User: The head-tail adaptor protein from Rhizorhabdus offers a site of strands and loops where greasy side chains lie among charged groups and exposed backbone. How does a nanobody cover the nonpolar parts without leaving polar groups stranded?

Target: MLDAVTLERLGDPILYTPSGAGVGSPIPMKAFVDHSEGVESFGATGAIVGERTVELHKTLVPARPDAQCVVRLVDLGQDFTPIDPRSDESGNWWVCKLKLKR

Starting nanobody: QVQLVESGGGLVQAGGSLRLSCAASGSTSGFNAMGWYRQAPGKQRELVATILSGGTPIYADSVKGRFTISRDNAKNTVYLQMNSLKPEDTAVYYCRHILVRDGTWFDYWGQGTQVTVSS

Structure prediction before any mutation:
Amino acid sequence: MLDAVTLERLGDPILYTPSGAGVGSPIPMKAFVDHSEGVESFGATGAIVGERTVELHKTLVPARPDAQCVVRLVDLGQDFTPIDPRSDESGNWWVCKLKLKR
Amino acid sequence: QVQLVESGGGLVQAGGSLRLSCAASGSTSGFNAMGWYRQAPGKQRELVATILSGGTPIYADSVKGRFTISRDNAKNTVYLQMNSLKPEDTAVYYCRHILVRDGTWFDYWGQGTQVTVSS
Repeated sequence: MLDAVTLERLGDPILYTPSGAGVGSPIPMKAFVDHSEGVESFGATGAIVGERTVELHKTLVPARPDAQCVVRLVDLGQDFTPIDPRSDESGNWWVCKLKLKR
Repeated sequence: QVQLVESGGGLVQAGGSLRLSCAASGSTSGFNAMGWYRQAPGKQRELVATILSGGTPIYADSVKGRFTISRDNAKNTVYLQMNSLKPEDTAVYYCRHILVRDGTWFDYWGQGTQVTVSS
């Protein structure tokens, strides 16, 4: 079940292009976007590596996301490719890592 | 079925203002988005502004601060207030209404209204 009030109040605006839809007609919606900071060591120097994930409600995104889909994070003005899509424990959400699209 | 009726386009001098309206007929409930796209000759259609059913607006960078999108849910109508117009804003403006019903997206487009901004 979609909790429309929580998603609208706490969710981030995105533009979602489903697989095969082309780039001219993205679907505006809300989703939960998270950004976590991580550190990867490379010899004597550490590097800060950020990861972004998105939670897409299956009522709004019924088909499993794939590498042909595009997620635009409106607040950043940047396009991302969803990777490693999985269903969450409730079964109501797709959880994806986001890779910056060049 | 949803039918879209656009109005408010026309010819205006640079620096001027126009207000576009788009009324949607038919039944709507649940998630929906209403918005405006534009297409200039020889260019691809691009997003101008859209507003989600909860009231969240999304703008193209080129129009932020100059254009304001709003909606009247009782009239099922979306408005685009266009201020500080530039010749680069000249295009056909299309109303778009998207709704989700039973896991299916329905995507409706208006016929378009010409906006011409002279220098």

Reply: It has to match shape and hydrogen bonding together, and each mutation tests that match against the parent, the best design so far. All structures and binding changes here are predictions rather than measurements. Numbering runs sequentially along each chain, without an antibody scheme.

User: What does G103L do? This CDR3 glycine only grazes target T59 and P62.

Reply: It is predicted to impair binding. The variant has no reliable pose, so any reason is tentative, but a bulky nonpolar group may fit poorly beside this target loop.

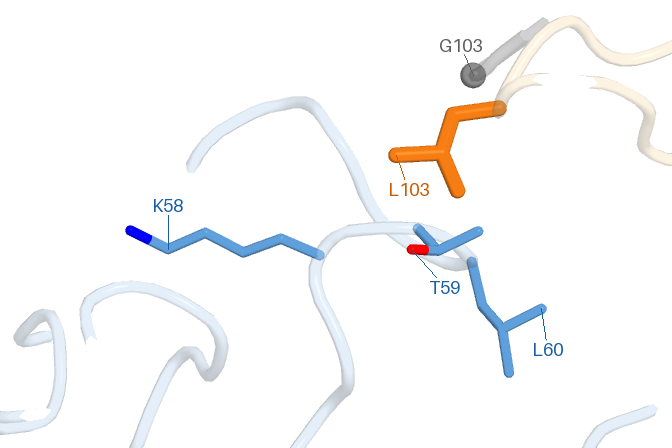
G103L overlaid on the parent's pose near target K58, T59 and L60, with the old side chain gray, the new one orange and target residues blue. In every panel, a dashed line is a polar contact in that particular model; the text counts only contacts that most of the models share.

User: In CDR2, L52 rests against target P28, M29 and K30. What about L52D?

Reply: This variant is predicted to bind more weakly, and its placement is uncertain. Aspartate might seem a partner for the lysine, but it probably sacrifices nonpolar contact with the proline and methionine.

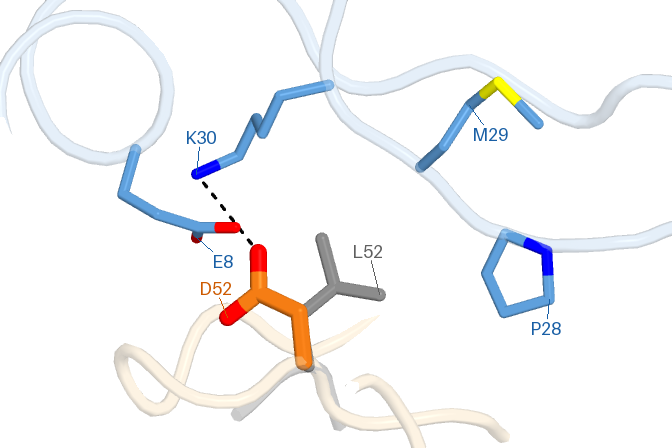
L52D beside target E8, P28, M29 and K30.

User: R96 in CDR3 lies against target S25 and hydrogen-bonds to the backbone of S25 and P26. How does R96K fare?

Reply: Binding is predicted to be much weaker, with no dependable pose. Lysine keeps the charge, so arginine's reach and its flat array of hydrogen-bond donors are the likelier requirement.

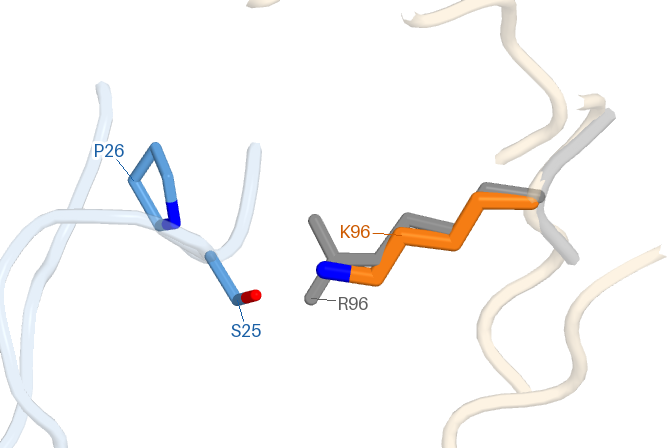
R96K overlaid on the parent's pose at target S25 and P26.

User: And T50I, where the CDR2 threonine touches target P28?

Reply: The mutation is predicted to impair binding severely. No trustworthy arrangement emerges. Isoleucine may be too large for the space against the proline, or the lost hydroxyl may matter.

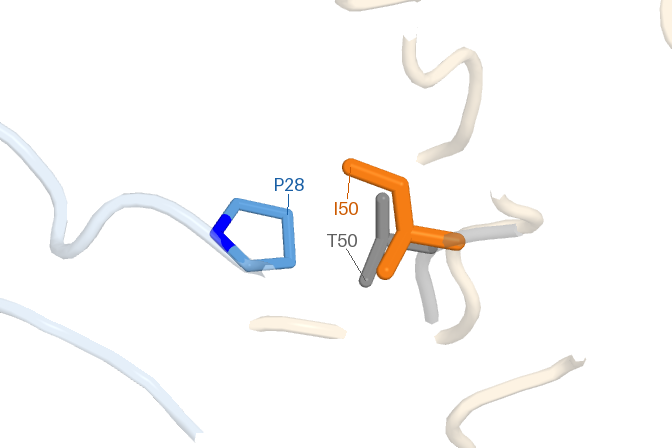
T50I next to target P28.

User: Suppose F31Y comes with R96S. F31 in CDR1 contacts target L60, and R96 holds the target backbone at S25 and P26.

Reply: Together they are predicted to weaken binding, leaving the pose unresolved. Serine is probably too short to replace arginine's bonds, but the tyrosine's effect cannot be separated out.

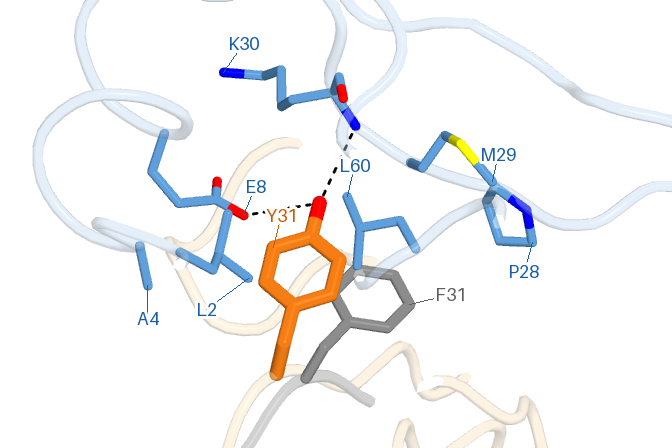
F31Y with nearby target residues including M29, K30 and L60.

User: What if L52N puts a neutral amide where leucine meets target P28, M29 and K30?

Reply: It is predicted to bind far more weakly, without a settled pose. Since both aspartate and asparagine fare poorly, losing leucine's nonpolar surface is a better explanation than charge alone.

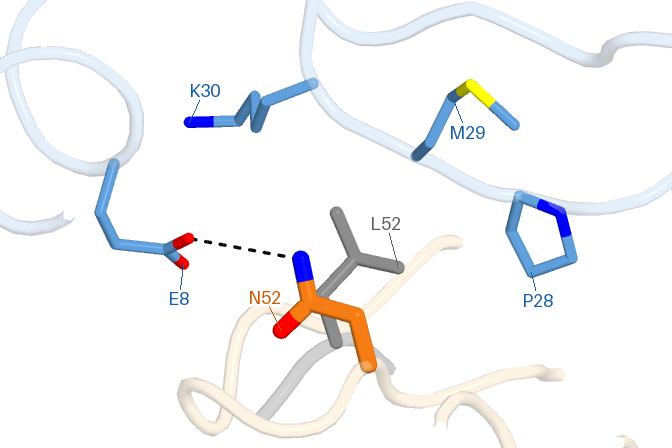
L52N among target E8, P28, M29 and K30.

User: I58 in CDR2 sits against target P13, L15 and V74. What follows from I58V?

Reply: A large loss of binding is predicted. The geometry is uncertain, but removing a single carbon may leave the side chain unable to span this hydrophobic patch.

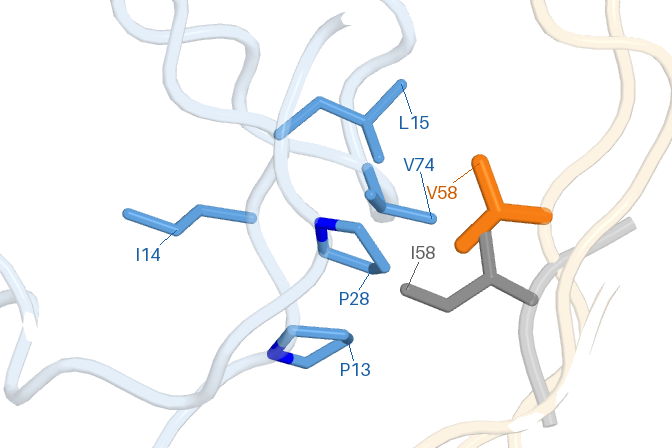
I58V facing target P13, L15 and V74.

User: Consider L52I with G55K. L52 covers target P28, M29 and K30, while G55 has no lasting contact.

Reply: The pair is predicted to impair binding. The nanobody shifts: I52 keeps target P28 and K30 but exchanges M29 for P13, which K55 also touches. Binder Y37, L47 and S53 gain contacts with target S25, P26 and E8, respectively, while binder F31 leaves target L60 and binder T56 leaves target K30. The new contacts apparently do not repay those losses, though neither mutation can be singled out.

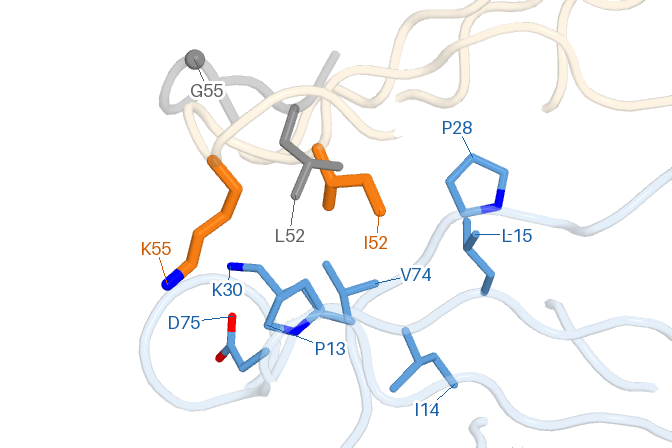
L52I and G55K near target P13, P28 and K30, with the parent overlaid on the new pose.

User: How about G55N with R96K, changing that free glycine and the arginine bonded to the target backbone at S25 and P26?

Reply: Much weaker binding is predicted, and no pose is convincing. R96K did similarly alone and could account for this, so little is learned about G55N.

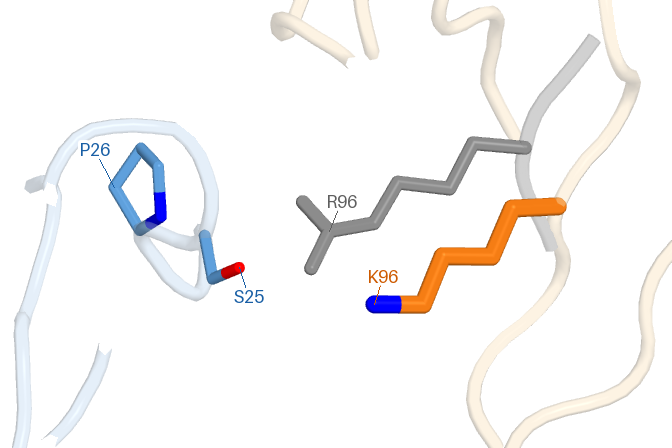
R96K beside target S25 and P26.

User: R96 also packs against target S25. What happens with R96I?

Reply: It is predicted to impair binding sharply, with no clear docking arrangement. Isoleucine's side chain cannot donate hydrogen bonds, which would leave the target's backbone carbonyls without their partner.

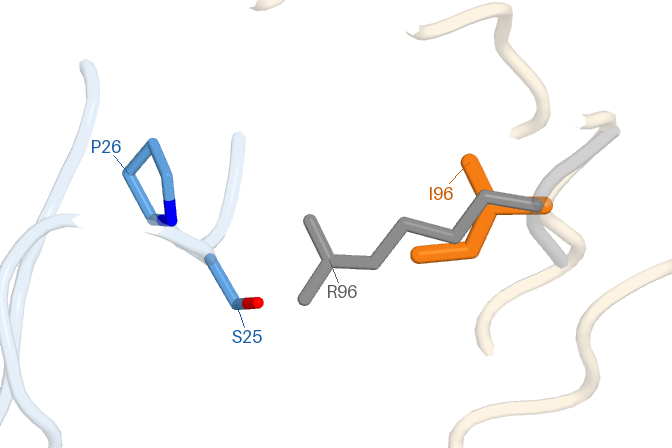
R96I overlaid on the parent's pose near target S25 and P26.

User: T56 in CDR2 both touches and hydrogen-bonds to target K30. What does T56R do?

Reply: The variant is predicted to bind more weakly. Its position is uncertain, but replacing a small hydroxyl partner with a long cation beside lysine could cause crowding and repulsion.

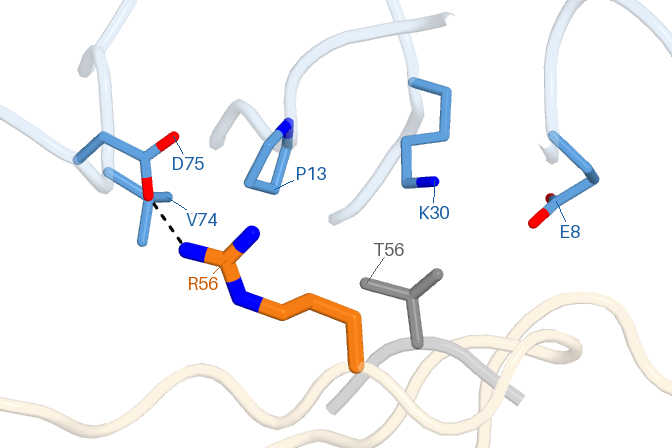
T56R near target E8, K30 and D75.

User: Take R96Q with W105G. R96 bonds to the target backbone at S25 and P26; W105 in CDR3 covers target I27, M29 and L60 and bonds to L60's backbone.

Reply: This combination is predicted to impair binding. In a shifted pose, Q96 merely brushes target S25, G105 makes no stable contact, and binder F31 loses target L60. Both substitutions strip away interactions, so either could be responsible.

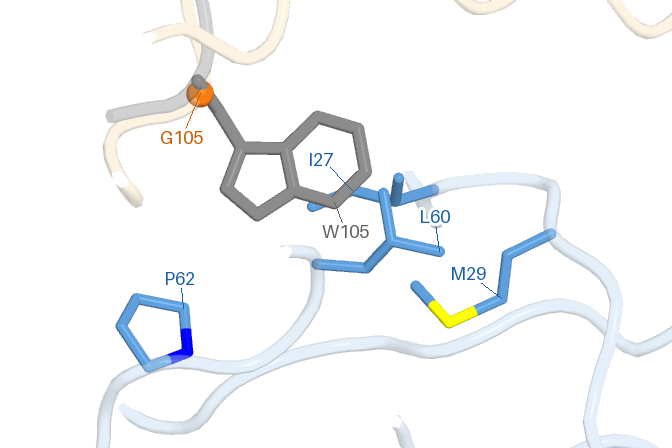
W105G with target I27, M29, L60 and P62.

User: What about L52Y with G54R? L52 lies on target P28, M29 and K30, and G54 scarcely reaches target E8.

Reply: Binding is predicted to fall steeply, with no credible pose. Two larger side chains may overcrowd CDR2 despite a possible attraction between arginine and glutamate; their separate effects are unknown.

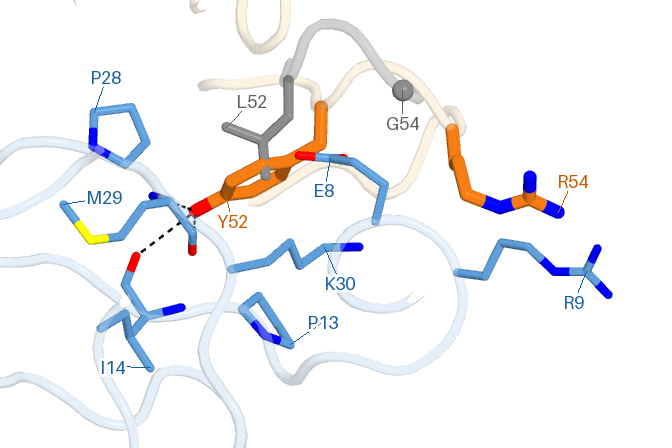
L52Y and G54R near target E8, P28, M29 and K30.

User: V100 in CDR3 contacts target L60. How does V100I compare?

Reply: It is predicted to bind more tightly and becomes the parent. I100 keeps the contact with target L60, while binder W105 gains target Y16 and P18. The extra carbon may fill space against the leucine or subtly reposition CDR3.

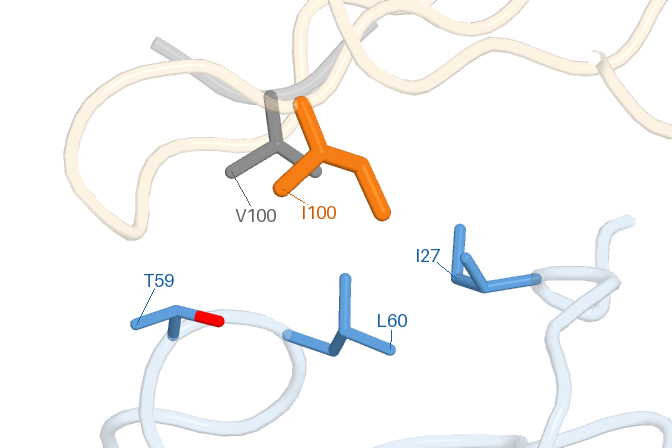
V100I beside target I27, T59 and L60.

User: On that parent, what does N32Y do? This CDR1 asparagine has no consistent target contact.

Reply: The mutation is predicted to improve binding, so it is carried forward with V100I. Y32 packs against target M29 and L60 and hydrogen-bonds to the backbone of target K30. Binder F31 loses target L60, binder A33 loses target P28, and binder T56 loses its bond to K30. Tyrosine probably outweighs these losses by supplying a nonpolar ring and a polar tip together.

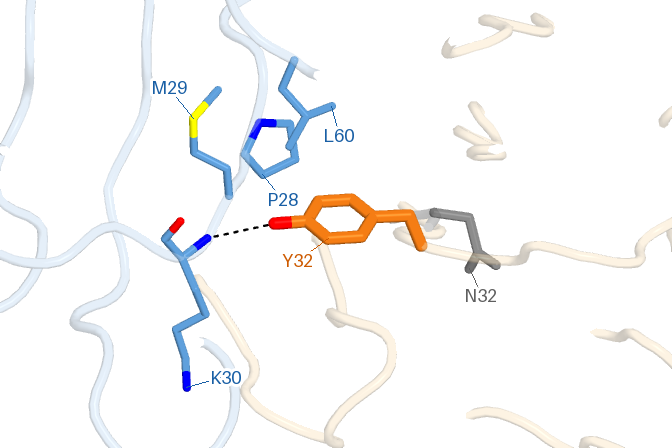
N32Y with target P28, M29, K30 and L60.

User: And I58N with R96S? I58 covers target P13, L15 and V74, and R96 now bonds to the target backbone only at P26.

Reply: The variant is predicted to bind much more weakly and lacks a reliable pose. It plausibly gives up both hydrophobic packing and a backbone anchor, in proportions that cannot be told apart.

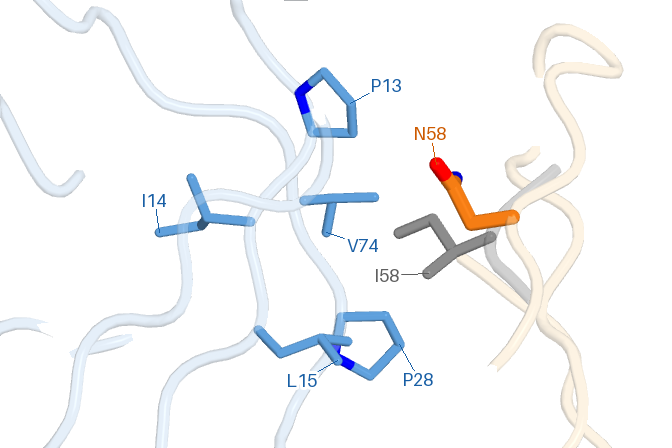
I58N overlaid on the parent's pose by target P13, L15 and V74.

User: I58L swaps the isoleucine on target P13, L15 and V74 for its isomer. What is the result?

Reply: It is predicted to impair binding greatly. Of those three partners, L58 retains only P13, although binder R96 regains a backbone bond to target S25. Together with the valine result, this suggests that the patch needs isoleucine's length and branching alike.

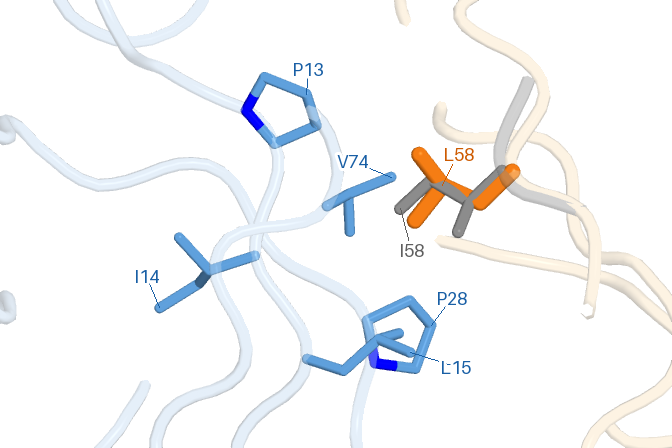
L58 in place of I58 near target P13, L15 and V74.

User: What about G103N with W105L? G103 just skims target T59, while W105 here rests on target I27 and L60.

Reply: The pair is predicted to improve binding, and both mutations are kept. N103 hydrogen-bonds to target T59, and L105 holds L60 while giving up I27. A polar partner may suit T59 better than the leucine tried at 103, and a smaller hydrophobe may suffice at 105, but neither mutation is tested alone.

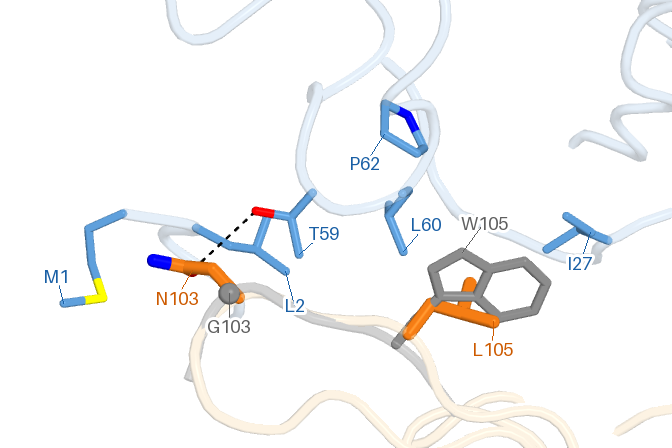
W105L and G103N near target I27, T59 and L60.

User: Which design comes out best overall?

Reply: The one combining N32Y, V100I, G103N and W105L, which is predicted to bind far more tightly than the start, with a confidently modelled interface.

Final nanobody: QVQLVESGGGLVQAGGSLRLSCAASGSTSGFYAMGWYRQAPGKQRELVATILSGGTPIYADSVKGRFTISRDNAKNTVYLQMNSLKPEDTAVYYCRHILIRDNTLFDYWGQGTQVTVSS

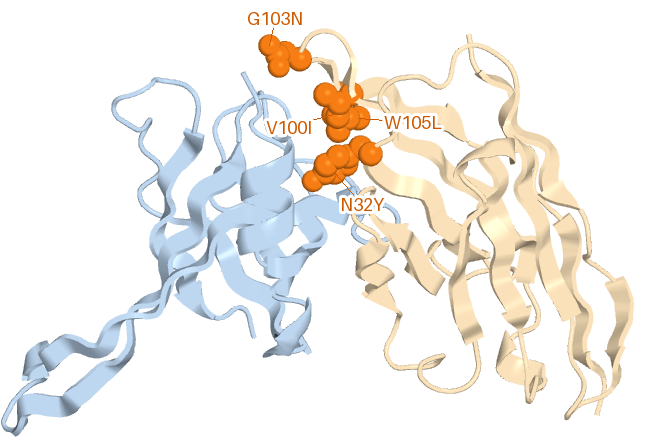
The final complex, with the target pale blue, the nanobody pale orange and side chains that differ from the start as orange spheres.

User: What does this target want from a binder?

Reply: The predictions favor closely fitted hydrophobes with well-placed polar partners. On the binder, they favor isoleucine at 58 for target P13, L15 and V74, leucine at 52 for target P28, M29 and K30, and a small threonine at 50 against P28. Arginine at 96 serves the target backbone at P26, and threonine at 56 bonds to target E8 and K30 in the final model.

Around target L60, they favor tyrosine at binder position 32 and isoleucine at 100, plus the pairing of leucine at 105 with asparagine at 103, which bonds to target T59. The framework also takes part, though untested by mutation: binder L47 meets target L15, binder Y37 and W109 meet target S25, and binder D61 forms a salt bridge with target R72.

The predictions argue against polar replacements at 52, arginine at 56, isoleucine at 50, leucine at 103 and any tested replacement of R96 or I58. At those two positions, even conservative swaps are predicted to cost a great deal of binding.